A phenylalanine on a loop of the target, an archaeal plasmid pRiA4b Orf3-like domain-containing protein, offers its aromatic ring amid a run of aspartates. The starting design, a 79-residue minibinder, meets this site mainly with its third and fourth helices. All structures and binding outcomes here are computed predictions, not measurements.

Target sequence: MGDKTIILDVEYLCSEEKITRRLELLEEQTLDDLHEAIIYHAFGWDDPHMYAFYMDNKSYSKNHKMEYASHPEGDGFTSEKQNSTETKLKNLKLEKKQKFLFVFDFGDDHMFSIKVKDFSETKEGTKYPTILEENGKAPEQYPDYDEE

Starting binder sequence: HMTLEEKRKEFRRKILEILEKINKGEFEEGAKEIRELFEENGIDEVLTSKFVLLLQPYRYGLYDRSVRGFVRKVVNLVQ

Co-folded model of the target and the binder:
């Protein structure tokens, strides 16, 4: 029995041009693995930042249960605890066609919509994560703008 | 009696003053001041917590691109 995989369609939201990537990951892989697959592999960027996933599709959601953060902050004054991006994909209980949001870099707000395309099984000889499809050229991580 | 532009400029100026304190090593007091200033200006607590997280000790300082981008973002949210 092959290991279970998830096929995800990723769309970059901060460009007028359509830029998409189709990725396949193991269900045992984490949201952090997904972030690495998107940023460092599919987009070819190289400068790390803090990031978070929002399962309710609301960037900076006020519903703390919907945020999975790279740097989860526990507030010493509340019992609520942020979920971390070390969460395995299988534990999100994702459903086909479900969408969630990925925000990379809290200053520049690089935003990606992620849609569950399908569930599958591993293919012999394939390393995961893997890129199944690419459309559109990934932009530069830092455009030539004055940062002031 | 301040205009929106004047409110945003003053808010930014106060942020920069607090960032100078943090750069000199006064993180805990600076973080408290950021939370109070942001609340006074209608910035929600989630965004405030993300900004304080970006400012934690041992991070690259005031002139980090993410810090400057965040400041621009929250200044534009002031009404």

## Candidate 1: K50→N and R68→V

Binder K50, on helix 3, lies against target Y60 and F106 and forms a salt bridge with E67, while R68, on helix 4, grazes target E148. With asparagine and valine in their places, predicted affinity falls sharply. The binder cannot be placed reliably, perhaps because asparagine lacks lysine's reach and charge, though either change could be responsible.

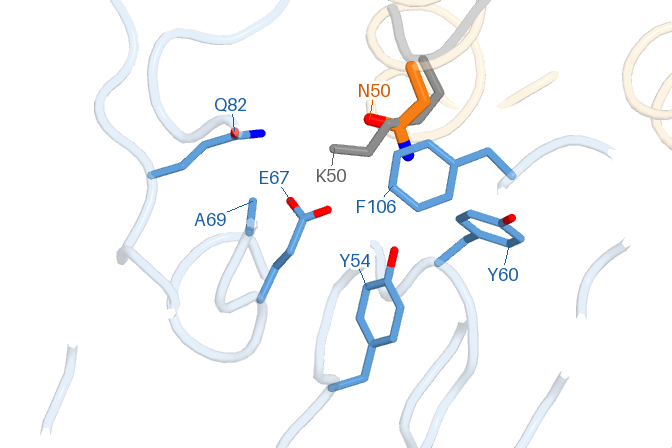
K50→N is shown with the old side chain gray, the new one orange, and target residues including Y60, E67 and F106 blue. These views use one predicted model apiece and draw its polar contacts as dashes; the text follows the consensus of the predictions, so the two can differ.

## Candidate 2: L54→R and R65→M

On helix 3, L54 brushes target M50 and F106; on helix 4, R65 pairs with target D108 and rests on Y142. This candidate ranks far worse, and its binding position is uncertain. A new charge beside nonpolar groups and a lost salt bridge are both plausible causes.

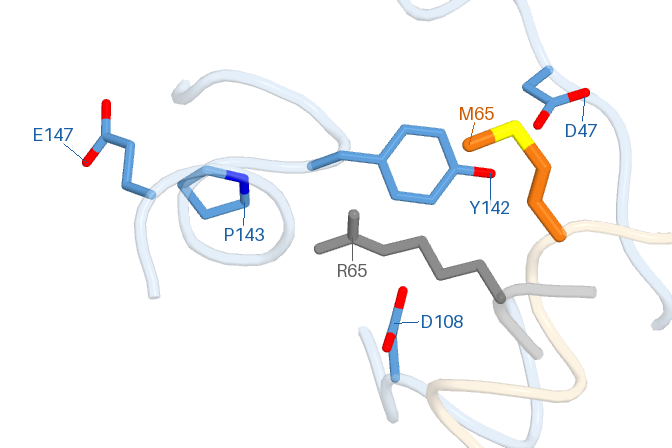
R65→M appears beside target D108 and Y142.

## Candidate 3: S66→A and K73→Y

Both positions lie on helix 4. S66 hydrogen-bonds to target H49 and D105, while K73 hydrogen-bonds to target Y60 and the F106 backbone and forms a salt bridge with D109. Replacing them is expected to hurt greatly. No dependable complex emerges, probably because alanine has no hydroxyl, tyrosine has no positive charge, or both.

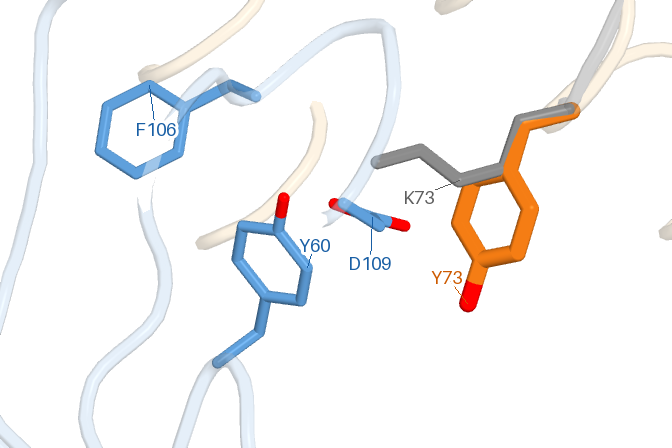
K73→Y is laid onto the earlier design's pose, near target Y60, F106 and D109.

## Candidate 4: D44→G

D44, in the loop before helix 3, leans on target K62. Predicted affinity is lower with glycine, which makes no lasting contact, even though binder F27 now reaches target F77 and binder R35 and S49 engage target D75. The missing side chain or a looser loop may outweigh those gains.

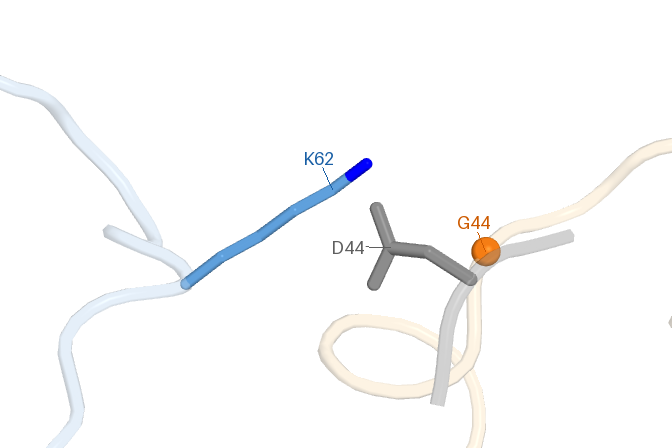
D44→G is drawn with target K62.

## Candidate 5: H1→M and G69→R

H1, at the binder's N-terminus, has no stable partner, and G69, on helix 4, only skims target G107. Predicted affinity rises, and both changes enter the working design.

M1 stays unengaged, but R69 lies against target G107 and Y145 and pairs with D108. Binder R35, S49 and V52 also pick up target D75. Arginine seems suited to this acidic loop, although its contribution is not isolated.

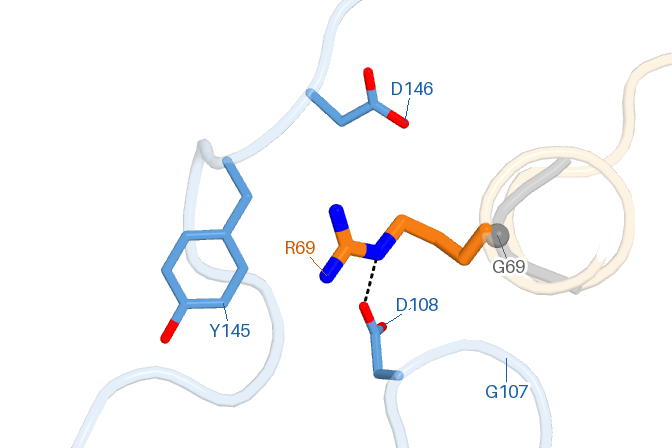
G69→R is shown among target G107, D108 and Y145.

## Candidate 6: D44→E and V46→L

Loop residue D44 touches target K62, and V46, early in helix 3, touches target Y60 and K62. Lengthening both is computed to be unfavorable. E44 gains a salt bridge with target K62, but L46 retains only target Y60. Compact valine may fit better here, and an added salt bridge evidently guarantees nothing.

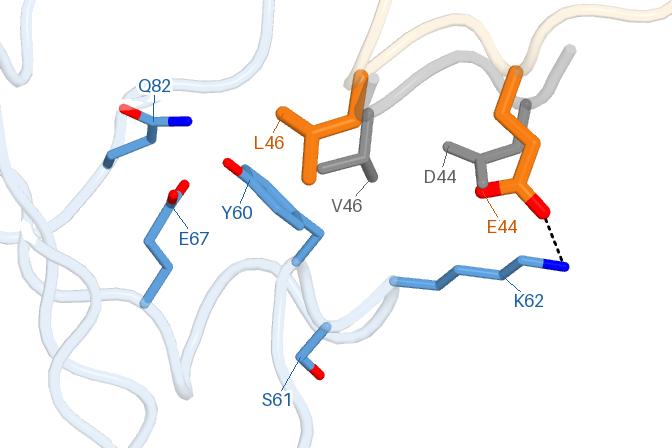
D44→E and V46→L appear with target Y60 and K62.

## Candidate 7: K73→H

Binder K73, which links target Y60, F106 and D109, now changes alone. Predicted affinity is much lower, and the binder finds no trustworthy placement. Histidine is shorter and mostly neutral, so it probably cannot replace an amine that serves hydrogen bonds and a salt bridge together.

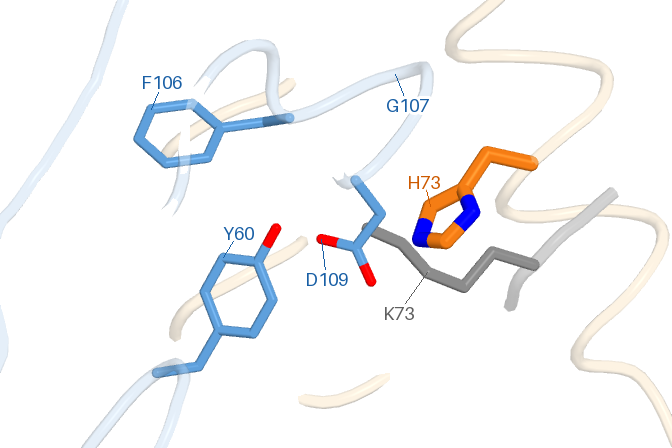
K73→H is seen alongside target Y60, F106 and D109.

## Candidate 8: F70→L and R72→N

On helix 4, F70 sits against target F106, while R72 lightly touches target Y145, D146 and E148. The pair of changes ranks worse. L70 merely grazes target F106 and G107, N72 skims target E148, and binder L47 and K73 lose contacts with target Y60. Removing the ring may loosen this whole patch, though R72→N could contribute.

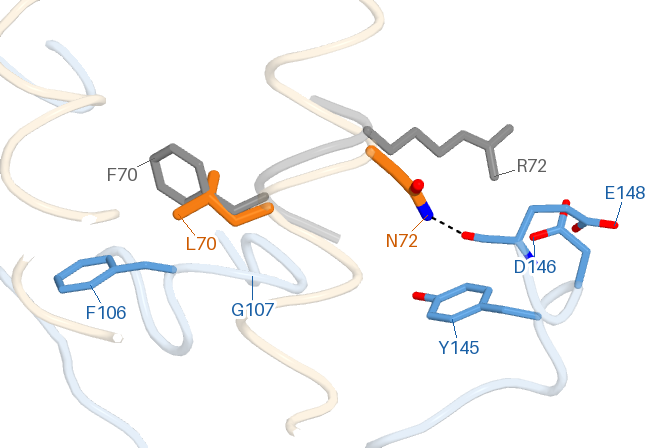
F70→L and R72→N are drawn with target F106, G107, Y145 and E148.

## Candidate 9: L62→K and R69→G

Binder L62, in the loop before helix 4, has no persistent contact; R69 engages target G107, D108 and Y145. Together the changes are expected to help, and the working design now carries M1 and K62, with G69 restored.

The new lysine finds no regular partner, and G69 just brushes target G107. Binder L54 gains target M50, while R65 loses a hydrogen bond to the target's P143 backbone. These contacts do not explain the improvement, but R69 appears dispensable.

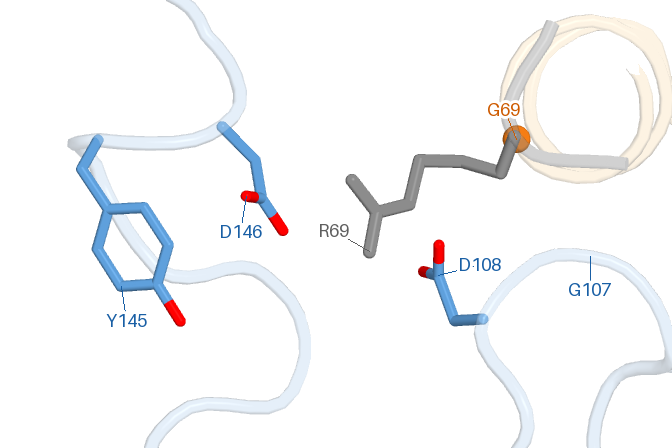
R69→G is shown near target G107, D108 and Y145.

## Candidate 10: F70→N

Binder F70, resting on target F106, gives way to a small polar residue. Predicted affinity falls steeply. N70 hydrogen-bonds to the target's F106 backbone, but the ring contact is gone, and binder L54 leaves target M50. A hydrogen bond seems a poor substitute for burying nonpolar surface here.

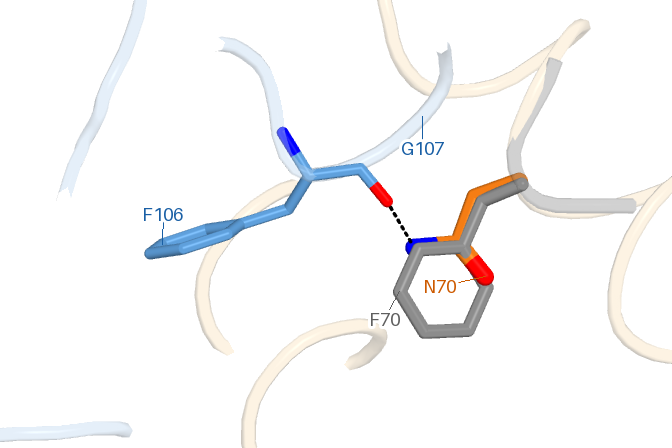
F70→N appears next to target F106 and G107.

## Candidate 11: R65→S

In the working design, R65 lies along target Y142. Serine is expected to hurt. It makes only glancing contact with target D47, H49 and Y142, and is probably too short to cover the tyrosine ring.

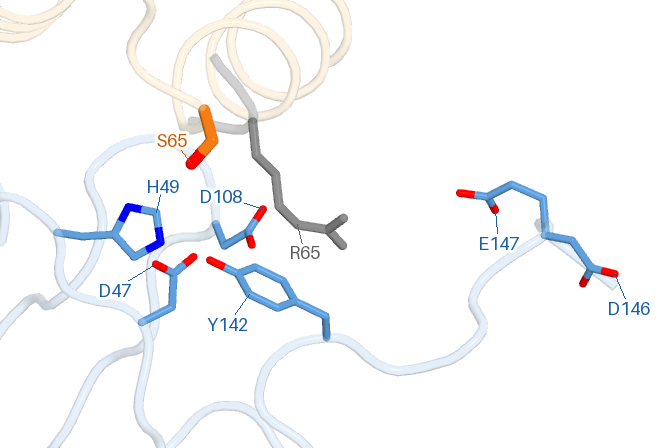
R65→S is drawn with target D47, H49, D108 and Y142.

## Candidate 12: R65→Y and R72→H

R65 rests on target Y142, and R72 now brushes target D108. Exchanging both arginines is computed to be strongly unfavorable. Y65 still meets target Y142, H72 has no steady partner, and binder F70 gains target G107. Since packing survives, the loss of positive charge near an acidic surface is a likely cause.

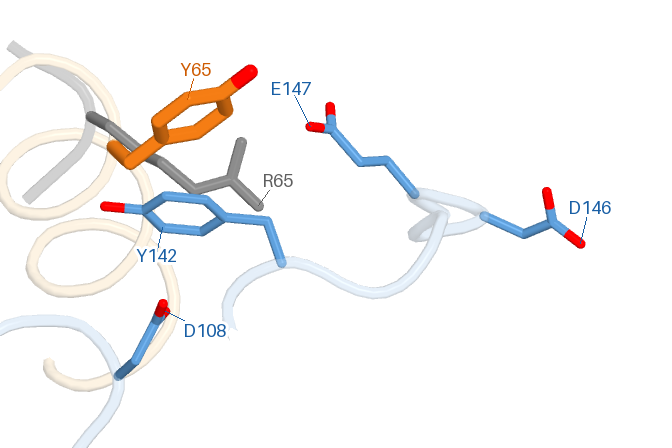
R65→Y is shown beside target D108 and Y142.

## Candidate 13: L53→K

L53, on helix 3, nestles against target M50 and H71. The lysine version ranks worse. K53 hydrogen-bonds to target Q82 and the backbone of H71 and E73 and touches D75, but leaves M50; binder V52 and Q56 lose their contacts with target D75. The new polar bonds may not repay the lost hydrophobic packing and the cost of stripping water from lysine.

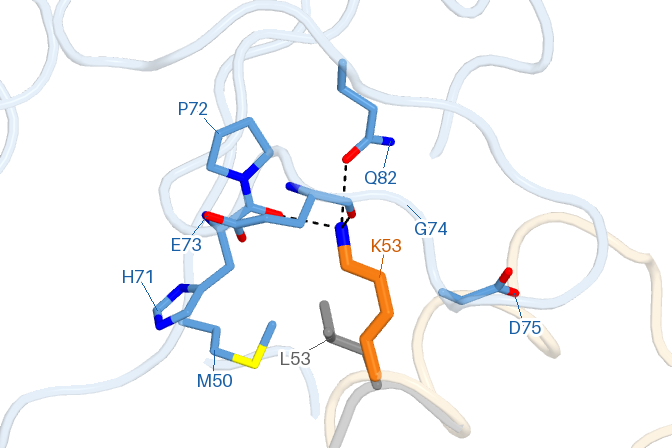
L53→K appears among target M50, H71, E73, D75 and Q82.

## Candidate 14: Q56→Y

Q56, also on helix 3, hydrogen-bonds to the backbone of target D75. With tyrosine, predicted affinity is higher, and the change joins the working design.

Y56 keeps that bond and adds packing against target D75. Binder K32 meets target F77 and binder P57 meets target M50, although binder E45 comes near the like-charged target D75. The ring probably helps by adding contact surface without sacrificing the polar interaction.

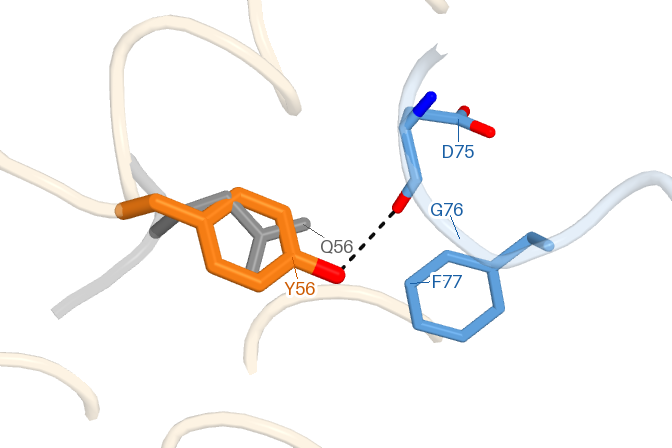
Q56→Y is seen with target D75, G76 and F77.

## Candidate 15: L47→I and L53→K

These helix 3 leucines cover different patches: L47 meets target Y60, and L53 meets target M50 and H71. The candidate ranks much worse. I47 scarcely reaches target Y60, K53 again trades target M50 for polar partners, and binder R35 loses its salt bridge with target D75. Isoleucine's branching may compound the lysine's cost, but the working design has also changed since L53→K was tried alone.

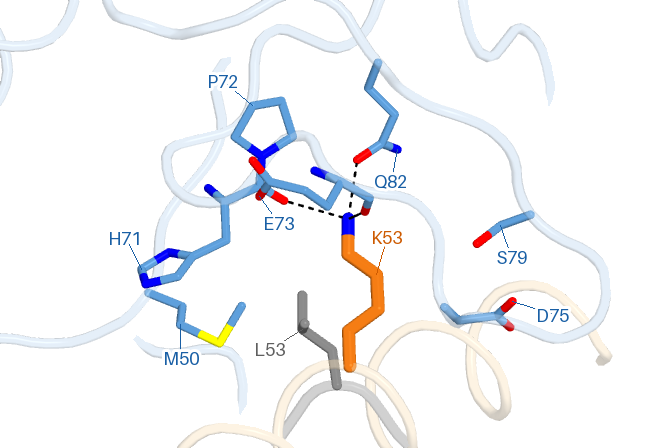
L53→K is drawn near target M50, H71, D75 and Q82.

## Candidate 16: V52→L and R65→E

V52, on helix 3, touches target D75 and F77, while R65 pairs with target D108 and lies on Y142. Predicted affinity falls a long way. L52 keeps only target F77, and E65 hardly meets target Y142. Repulsion between glutamate and target D108 is a reasonable explanation, though the bulkier leucine may share the blame.

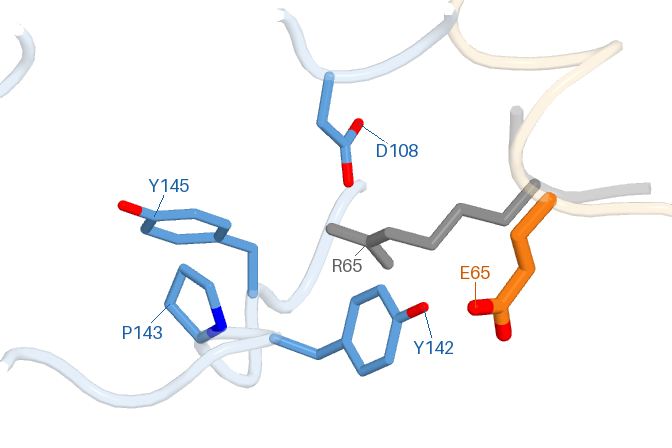
R65→E is shown with target D108, Y142 and Y145.

## Candidate 17: A31→L and Y56→K

A31, on helix 2, fits against target F77, and Y56 both hydrogen-bonds to and lies against target D75. The combination is computed to be unfavorable. K56 preserves those contacts, but L31 only grazes target F77, and binder K32 and L54 lose target F77 and M50, respectively. Leucine may be too large for a close fit, or the tyrosine ring may be missed.

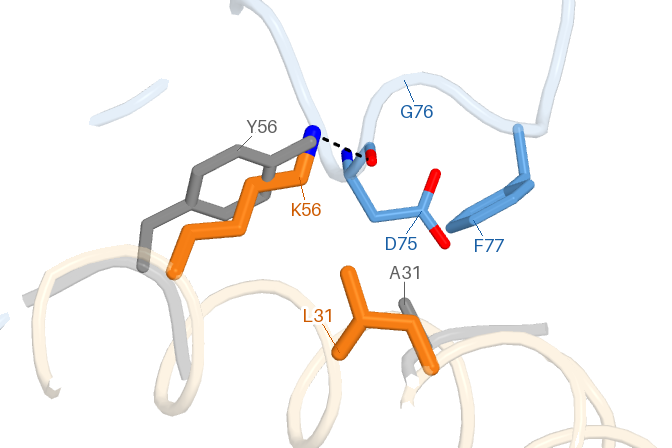
A31→L and Y56→K appear beside target D75, G76 and F77.

## Candidate 18: L47→Y and K50→E

L47 leans on target Y60, as does binder K50, which also touches target F106 and pairs with E67. Predicted affinity is far lower, with no reliable bound arrangement. Glutamate would plausibly repel target E67, and tyrosine could crowd target Y60.

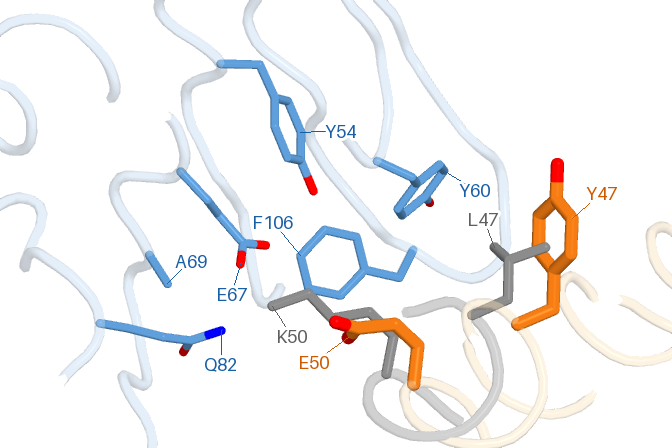
L47→Y and K50→E are drawn with target Y60, E67 and F106.

## What this target wants

The best design is candidate 14, which carries H1→M, L62→K and Q56→Y. It ranks far better than the start, and its interface is predicted with confidence.

Final binder sequence: MMTLEEKRKEFRRKILEILEKINKGEFEEGAKEIRELFEENGIDEVLTSKFVLLLYPYRYGKYDRSVRGFVRKVVNLVQ

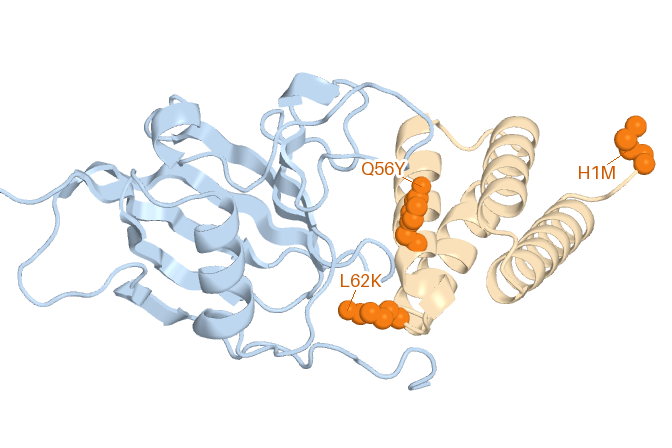
The final complex shows the target in pale blue and the binder in pale orange, with side chains that differ from the start as orange spheres.

On helix 4, the predictions favor a large aromatic residue at 70 against target F106, lysine at 73 for target Y60 and D109, and a long, positive arginine at 65 beside target D108 and Y142. Single changes support each of these. Binder K50, facing target E67, and the hydroxyl of binder S66 also look worth keeping, though they were altered only in pairs.

On helix 3, the predictions favor nonpolar leucine at 53 against target M50 and tyrosine at 56 along target D75. Aspartate is preferred to glycine at loop position 44. Less directly, they support keeping the shapes of binder A31, V46, L47 and V52 around target Y60 and F77. The changes to avoid are those that remove or reverse the positive charges at 50, 65 and 73, or trade the hydrophobic packing at 53 and 70 for hydrogen bonds.